User: The target is ZnuC, the ATP-binding protein of a bacterial high-affinity zinc uptake system.

Target: MPEGRRSPADRAEVVAELEHVCVDFGGDRVLDQVDLRIRRGDFLGVIGPNGAGKTTLLRVLLGLVRPTCGHVRLFGQELRRFRDWHRVGYVPQKAVAFETRFPATVLEVVLSGRAGRVGAGRRFGPHDRGAAEAALRTTGLWELRDRLVGRLSVGQQQRVFIARALANEPELLLLDEPTVGVDPEGEERFYGLLRHLNRERGTTVVLVSHDVTAVAREVSQLACLNRTLFFHGPPEEALRAGTVERLYGARNLVVAHRH

Starting nanobody, numbered sequentially: EVQLVESGGRLVRTGGSLRLSCAASGFIPFILIMGWFRQAPGKEREVVAAIAPFTSSTTHASFVKGRFTISRDNAKNTVYLQMNSLKPEDTAVYYCAANPFSLFLSESDNTYWGQGTQVTVSS

The predicted pose of the binder on its target:
């Protein structure tokens, strides 16, 4: 069993770190001196209301948004110098907005996840195709590999992007609102997959969501964000301290309690 | 951070040809689609063509179908727009665009843009 929920001194290696991170867009501060350490093996849920900065937090970690203050490190390296992107997987929000006029097969999309391992020229070899096959089998999509992604259900499209993210066998998996538009059975299948990756493979998972009830039941760590990060710890502590209630206001209290 | 630099825009005569280039630097690992938009004076930007960098898959707007061809050179991280049979109505600033989050290229907050290159087609 991993040594989760111990003091910081007993915890595993820090694989991602934000230190006093600020982000400003058009004069508006979206993140304000955010401190967050993500440790190897964590299953972290980042929750907060719409507009809280959750997607911006992920984009900072991905090097897609440059912070206006603070430092970001991945695997001990300053982000601006970080090049080992094959160690990081990303599942974007709204990956399901496909057009049928842009014909990409399931296999093509998943194989594109190998881009971080190939050099200039971006030619994929047998090793890359084997990794894509393994990712497709893990997500239950191998039989659909030649189908156009735009013809799949919302839940199947979500699994395609998960498979794409898994194709590099990442140590850190970042997911942005991954269950939006997914039915309850698909959602359960999704969380089952994340539990498998985290528990059996030791993948560090960071999940951004506004769905407190579902996330709190699945994660080992919860981070509460609304421009500032004002809680990071075991989900039972957040619920006991009333932190979730304050984050969402009174109308969200019923959702946080039991659902 | 992603930087997109367009080149190749110039004055050409009606019926002429032109090749635009877009070089990506600081390329992020998750880019799903790249392509070209254009904006004529007083008009909104409109998509011209798009390509998925790691597939052969392309799309073209109906108003340029058969005349323009999008392509890529994986070795140089460069996307091209070959423009043939140019007409005065093709006169516009052409922008390179990339989106790491969708197989649909649109004017969204998630789209990265170049500075644009002017194409002028004279009678």
């Amino acid at each position: 069993m991993p040594e989760g929920r111990r003091s910081p001194a007993d915890r595993a290696e820090v694989v991602a770190e934000l230190e006093h991170v600020c982000v400003d867009f058009g004069g508006d501060r979206v993140l304000d001196q955010v401190d967050l350490r993500i440790r190897r093996g964590d299953f972290l849920g980042v929750i907060g209301p719409n507009g809280a900065g959750k997607t911006t937090l992920l984009r900072v970690l991905l090097g897609l948004v440059r912070p206006t203050c603070g430092h970001v490190r991945l695997f001990g390296q300053e982000l601006r110098r970080f090049r080992d992107w094959h160690r990081v997987g990303y599942v974007p929000q709204k990956a399901v907005a496909f057009e049928t006029r842009f014909p990409a097969t399931v296999l093509e999309v998943v194989l594109s996840g190998r881009a971080g391992r190939v050099g200039a020229g971006r030619r994929f070899g047998p090793h890359d195709r084997g990794a894509a096959e393994a990712a497709l089998r893990t997500t239950g999509l191998w039989e659909l590999r030649d189908r156009l992604v735009g013809r799949l259900s919302v839940g199947q499209q979500q699994r395609v992007f998960i498979a794409r993210a898994l194709a590099n066998e990442p140590e850190l998996l970042l997911l942005d609102e991954p269950t939006v538009g997914v039915d309850p059975e698909g959602e359960e299948r999704f969380y089952g997959l994340l539990r498998h990756l985290n528990r059996e493979r030791g993948t560090t998972v960071v999940l951004v969501s506004h769905d407190v009830t579902a996330v709190a039941r699945e994660v080992s760590q919860l981070a509460c964000l609304n421009r500032t990060l004002f809680f990071h710890g075991p989900p039972e502590e957040a619920l006991r301290a009333g932190t979730v209630e304050r984050l969402y206001g009174a109308r969200n209290l019923v959702v946080a309690h039991r659902h | 951070e992603v930087q997109l630099v367009e080149s190749g825009g110039r004055l050409v005569r009606t019926g002429g040809s032109l090749r635009l280039s877009c070089a990506a630097s600081g390329f992020i690992p998750f880019i799903l689609i790249m392509g070209w938009f254009r904006q004529a004076p007083g008009k909104e930007r409109e998509v011209v063509a798009a390509i998925a960098p790691f597939t052969s898959s392309t799309t073209h707007a109906s108003f340029v179908k058969g005349r323009f061809t999008i392509s890529r050179d994986n070795a140089k991280n460069t996307v091209y727009l070959q423009m043939n049979s140019l007409k005065p109505e093709d006169t516009a600033v052409y922008y390179c665009a990339a989106n790491p989050f969708s197989l649909f290229l649109s004017e969204s907050d998630n789209t990265y843009w170049g500075q644009g290159t002017q194409v002028t087609v004279s009678s």

Advisor: All structures and effects on binding here are a model's predictions, plausible but unmeasured.

User: Rate the binder changes F27->P, I31->R, S102->P and L103->I: helps, hurts, or neutral?

Advisor: Hurts, by prediction. Neither the start nor this CDR1 and CDR3 mutant docks reliably, so contacts cannot explain why. The start remains the parent sequence.

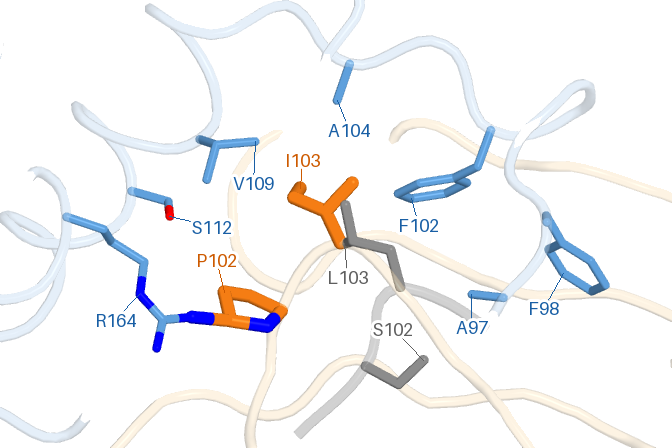
L103->I and S102->P near target F102, V109 and R164, with old side chains gray, new ones orange and target residues blue. In every panel, a dashed line is a polar contact in that particular model; the text follows the consensus of the predictions, so the two can differ.

User: Could A52->L give the binder a tighter hold on the target?

Advisor: Yes, a far tighter predicted hold. The binder now adopts a well-defined position, with L52 in CDR2 against target F102 and A104. Leucine probably fills a hydrophobic space that alanine is too short to reach. This becomes the parent sequence.

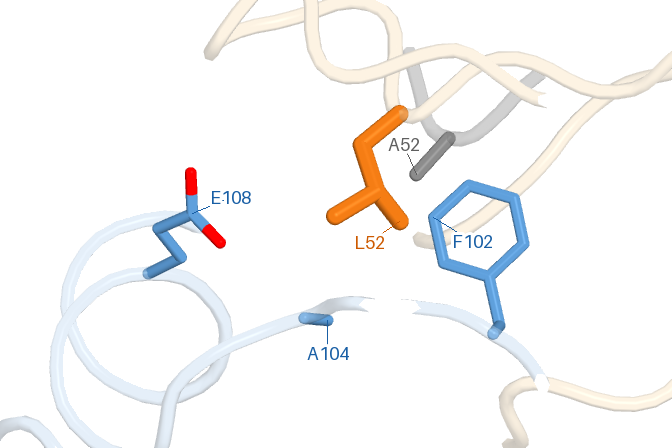
A52->L with target F102, A104 and E108.

User: F54->Y with D109->W: keep or toss, binding-wise?

Advisor: Either. Predicted binding is essentially unaffected, so the parent sequence stays. Both rings at CDR2 position 54 rest on target A115 and F124. In CDR3, position 109 trades a salt bridge with target K94 for packing against target R59, perhaps an even exchange.

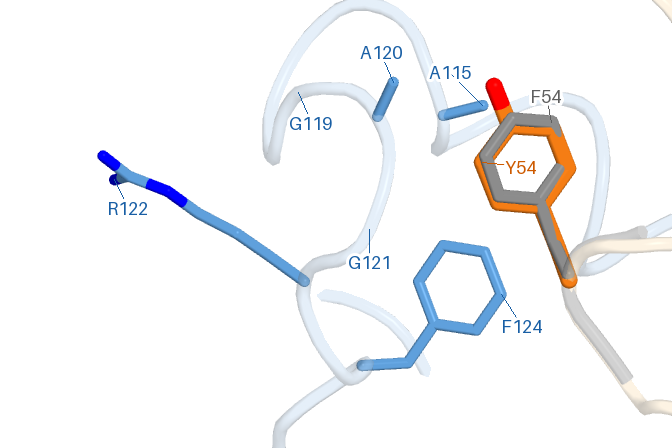
F54->Y with target A115, R122 and F124.

User: What verdict would you give I31->Q with A50->Y for binding the target?

Advisor: Unfavourable; predicted binding drops sharply, and the placement becomes uncertain. In the parent sequence, I31 grazes target R164 and A50 sits against target F102. Tyrosine may be too bulky there, though either change could be responsible.

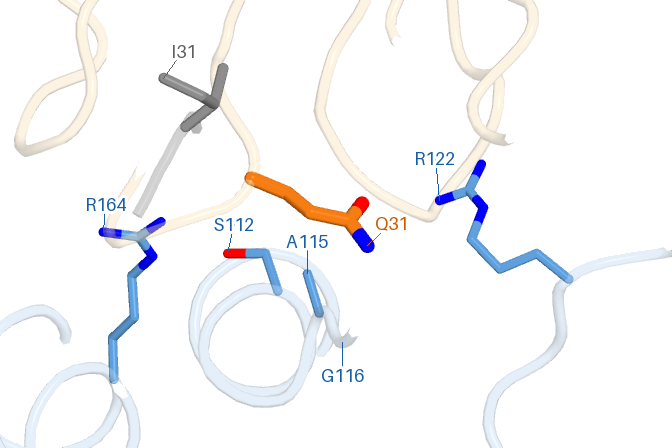
I31->Q overlaid on the parent sequence's pose, with target S112, A115 and R164.

User: Rate L52->D with F104->K as a modification to the binder's binding.

Advisor: Very harmful, most likely; the model finds no dependable docking. Before, L52 meets target F102 and A104, while F104 in CDR3 meets target F98 and E99. Burying a charged aspartate on that first, nonpolar patch is plausibly costly, but the lysine may contribute.

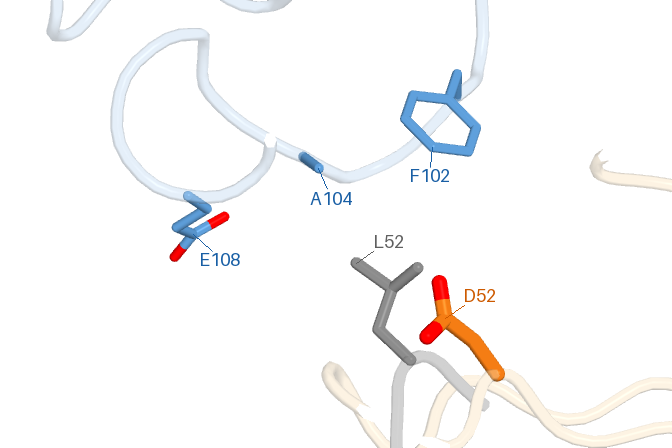
L52->D with target F102, A104 and E108.

User: What happens to binding if we go with P29->E and A50->L?

Advisor: Predicted binding gets weaker. Position 29 shifts its light contacts from target W85, S112 and A115 to V88, Y90 and R164. L50 still meets target F102, but binder T59 loses that residue, and binder S57 loses its hydrogen bond to target E108. The larger leucine may displace CDR2. New contacts, a salt bridge from binder E1 to target R66 and binder F54 against target S112, apparently cannot compensate.

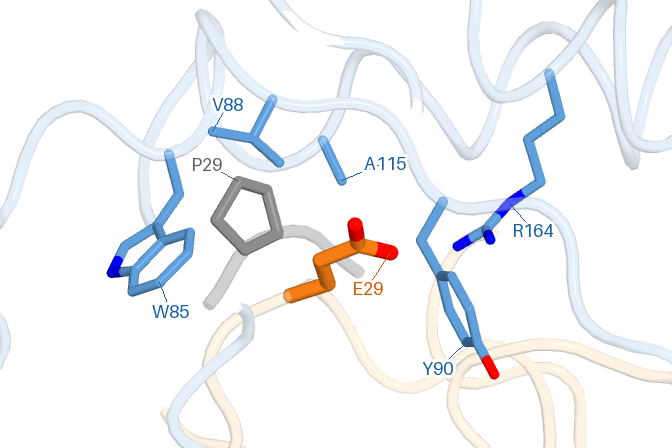
P29->E with target W85, V88, Y90 and R164.

User: Rate T55->H with F101->Y: helps, hurts, or neutral?

Advisor: Hurts badly in the prediction, leaving no trustworthy pose. In the parent sequence, T55 lies against target E108, and F101 nestles among target L64, Y90 and P92. An added hydroxyl may suit that largely nonpolar site poorly, or histidine may crowd CDR2.

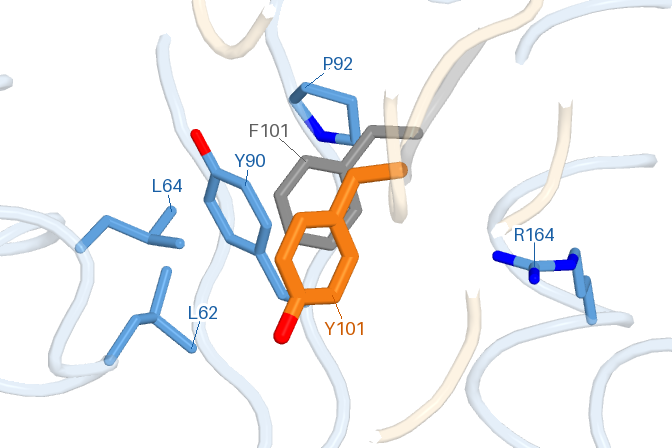
F101->Y with target L64, Y90 and P92.

User: Could P53->E, T59->Y, D109->A and N110->T tighten the hold?

Advisor: No, the modelled hold stays similar, and the parent sequence stands. E53 newly brushes target S112, while Y59 keeps target F102 and adds a hydrogen bond to target R101. Position 109 loses its salt bridge, but its backbone takes over the hydrogen bond to target R59 from position 110, which now meets target Y90. Elsewhere, CDR3 packing shifts and backbone bonds to target R164 disappear. Gains and losses seem to cancel.

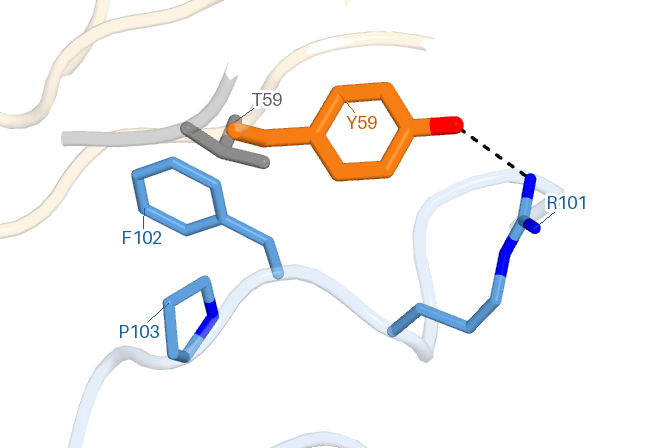
T59->Y with target R101, F102 and P103.

User: P29->S, F30->R, S57->R and F104->R: keep or toss?

Advisor: Keep; predicted binding improves, and all four enter the parent sequence. Where S57 only hydrogen-bonds to target E108, R57 forms a salt bridge with it, lies along target F102 and P103, and bonds to the P103 backbone. That long, positive side chain may drive the gain, though it is not tested alone. Position 29 stays peripheral. R30 keeps target W85 and bonds to its backbone, giving up target L62 and R164, while R104 loses the phenylalanine's packing.

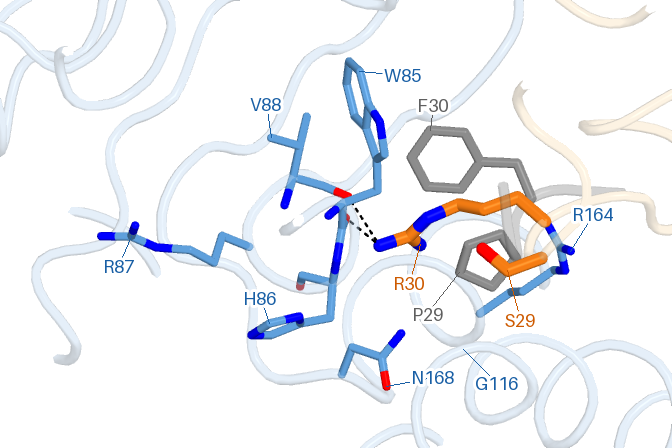
F30->R and P29->S with target W85, G116 and R164.

User: What is your verdict on T55->S with T58->A?

Advisor: Favourable; computed binding goes up, and both carry forward. Before and after, position 55 rests on target E108 and position 58 skims target F102, so these CDR2 contacts do not explain the gain.

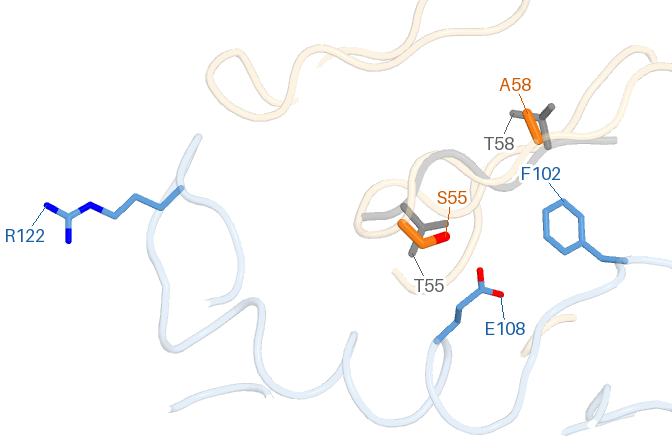
T55->S and T58->A with target F102, E108 and R122.

User: Rate S55->M with R57->K as a modification.

Advisor: Neutral for predicted binding, most likely, so the parent sequence is unchanged. Lysine preserves arginine's salt bridge to target E108 and its bond to the target P103 backbone, suggesting either positive residue serves. Methionine reaches beyond target E108 to L111 and F124, with no net benefit for the pair.

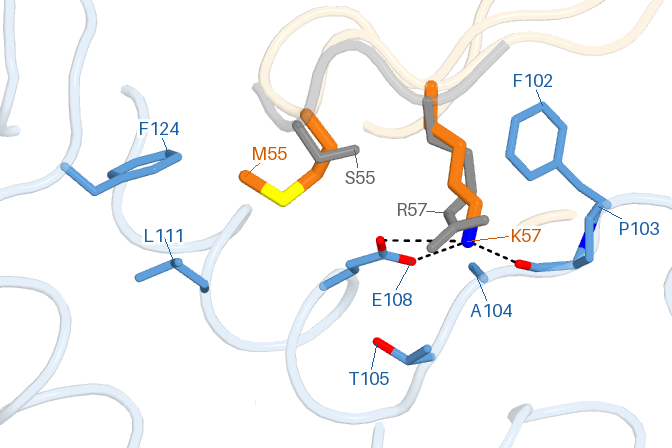
R57->K and S55->M with target P103, E108, L111 and F124.

User: What happens with F27->L, A50->L, D109->G and Y112->V?

Advisor: Binding is expected to weaken. L27 keeps target W85 but loses target L64, and V112 loses tyrosine's faint contacts with target R59 and L64. G109 makes a backbone bond to target R59, which aspartate only grazes in the parent sequence. L50 stays on target F102 while binder L52 loses target A104, again hinting at crowding in CDR2.

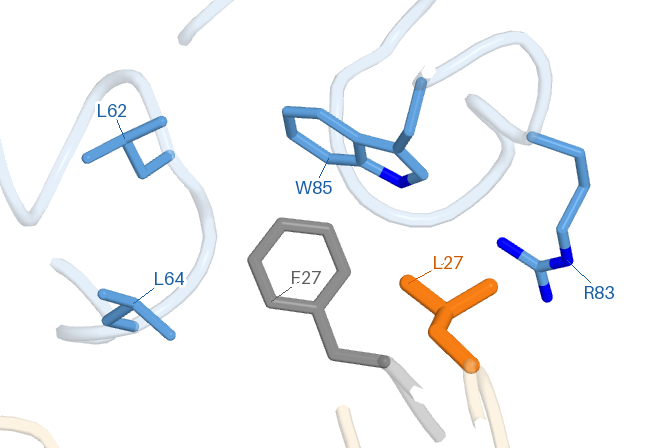
F27->L with target L62, L64 and W85.

User: Rate F54->S with S108->D: helps, hurts, or neutral?

Advisor: Helps, the model predicts, and both join the parent sequence. S54 keeps target F124 and exchanges target A115 for S112. Position 108 in CDR3 has no lasting contact either way. Binder I28 now settles on target L62 and W85, as binder F27 leaves W85. The smaller serine may let the loops reseat, although an effect of the aspartate remains possible.

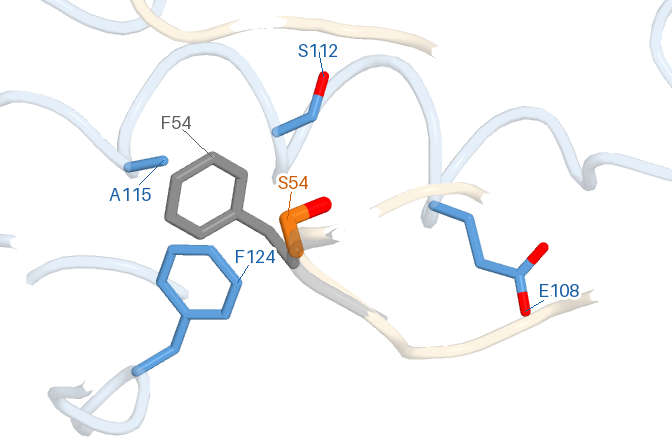
F54->S with target S112, A115 and F124.

User: Could I31->F with L32->W give a tighter hold?

Advisor: No, a far looser predicted hold, with no reliable placement. In the parent sequence, I31 only brushes target R164, but L32 tucks against target V109, F161 and R164. Tryptophan may overfill that space, and the neighbouring phenylalanine could add to the crowding.

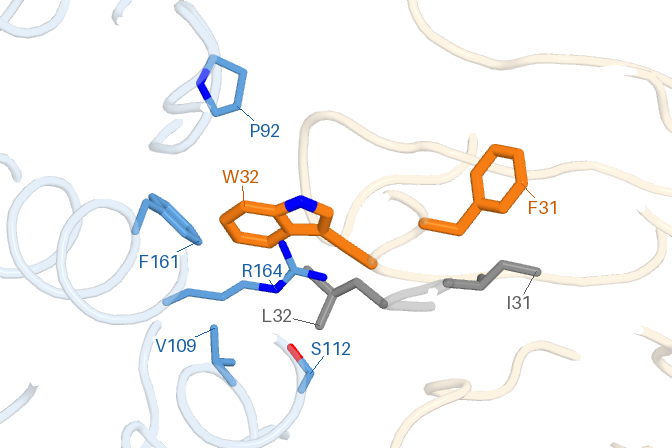
L32->W and I31->F with target V109, F161 and R164.

User: Which design comes out best?

Advisor: The one carrying P29->S, F30->R, A52->L, F54->S, T55->S, S57->R, T58->A, F104->R and S108->D. It is predicted to bind far better than the start, with a confidently modelled interface.

Sequence: EVQLVESGGRLVRTGGSLRLSCAASGFISRILIMGWFRQAPGKEREVVAAILPSSSRATHASFVKGRFTISRDNAKNTVYLQMNSLKPEDTAVYYCAANPFSLRLSEDDNTYWGQGTQVTVSS

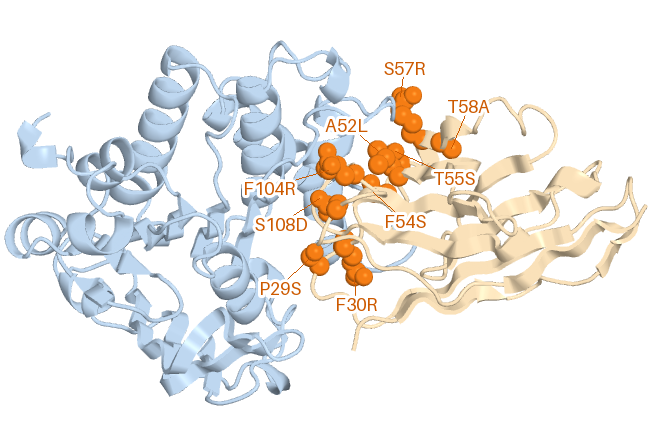
The final complex, with the target pale blue, the binder pale orange and side chains that differ from the start as orange spheres.

User: What does this target want from a binder?

Advisor: The predictions favour hydrophobic coverage of target F102 and A104, especially by leucine at binder position 52, the only change tested alone. Binder I33, A50 and T59 also surround target F102. Beside them, a long positive residue at 57 pairs with target E108, and small serines suit 54 and 55.

Nonpolar side chains carry much of the rest: binder L32 and L103 on target V109 and F161, binder F101 on target L64, Y90 and P92, and binder I28 on target L62 and W85. Backbone hydrogen bonds reach target R164 and A95, while binder E1 and N110 pair with target R66 and R59, respectively.

The predictions disfavour bulk at binder position 50, negative charge at 52, tryptophan at 32, tyrosine at 101 and replacing I31, though each warning comes from mutants with several changes.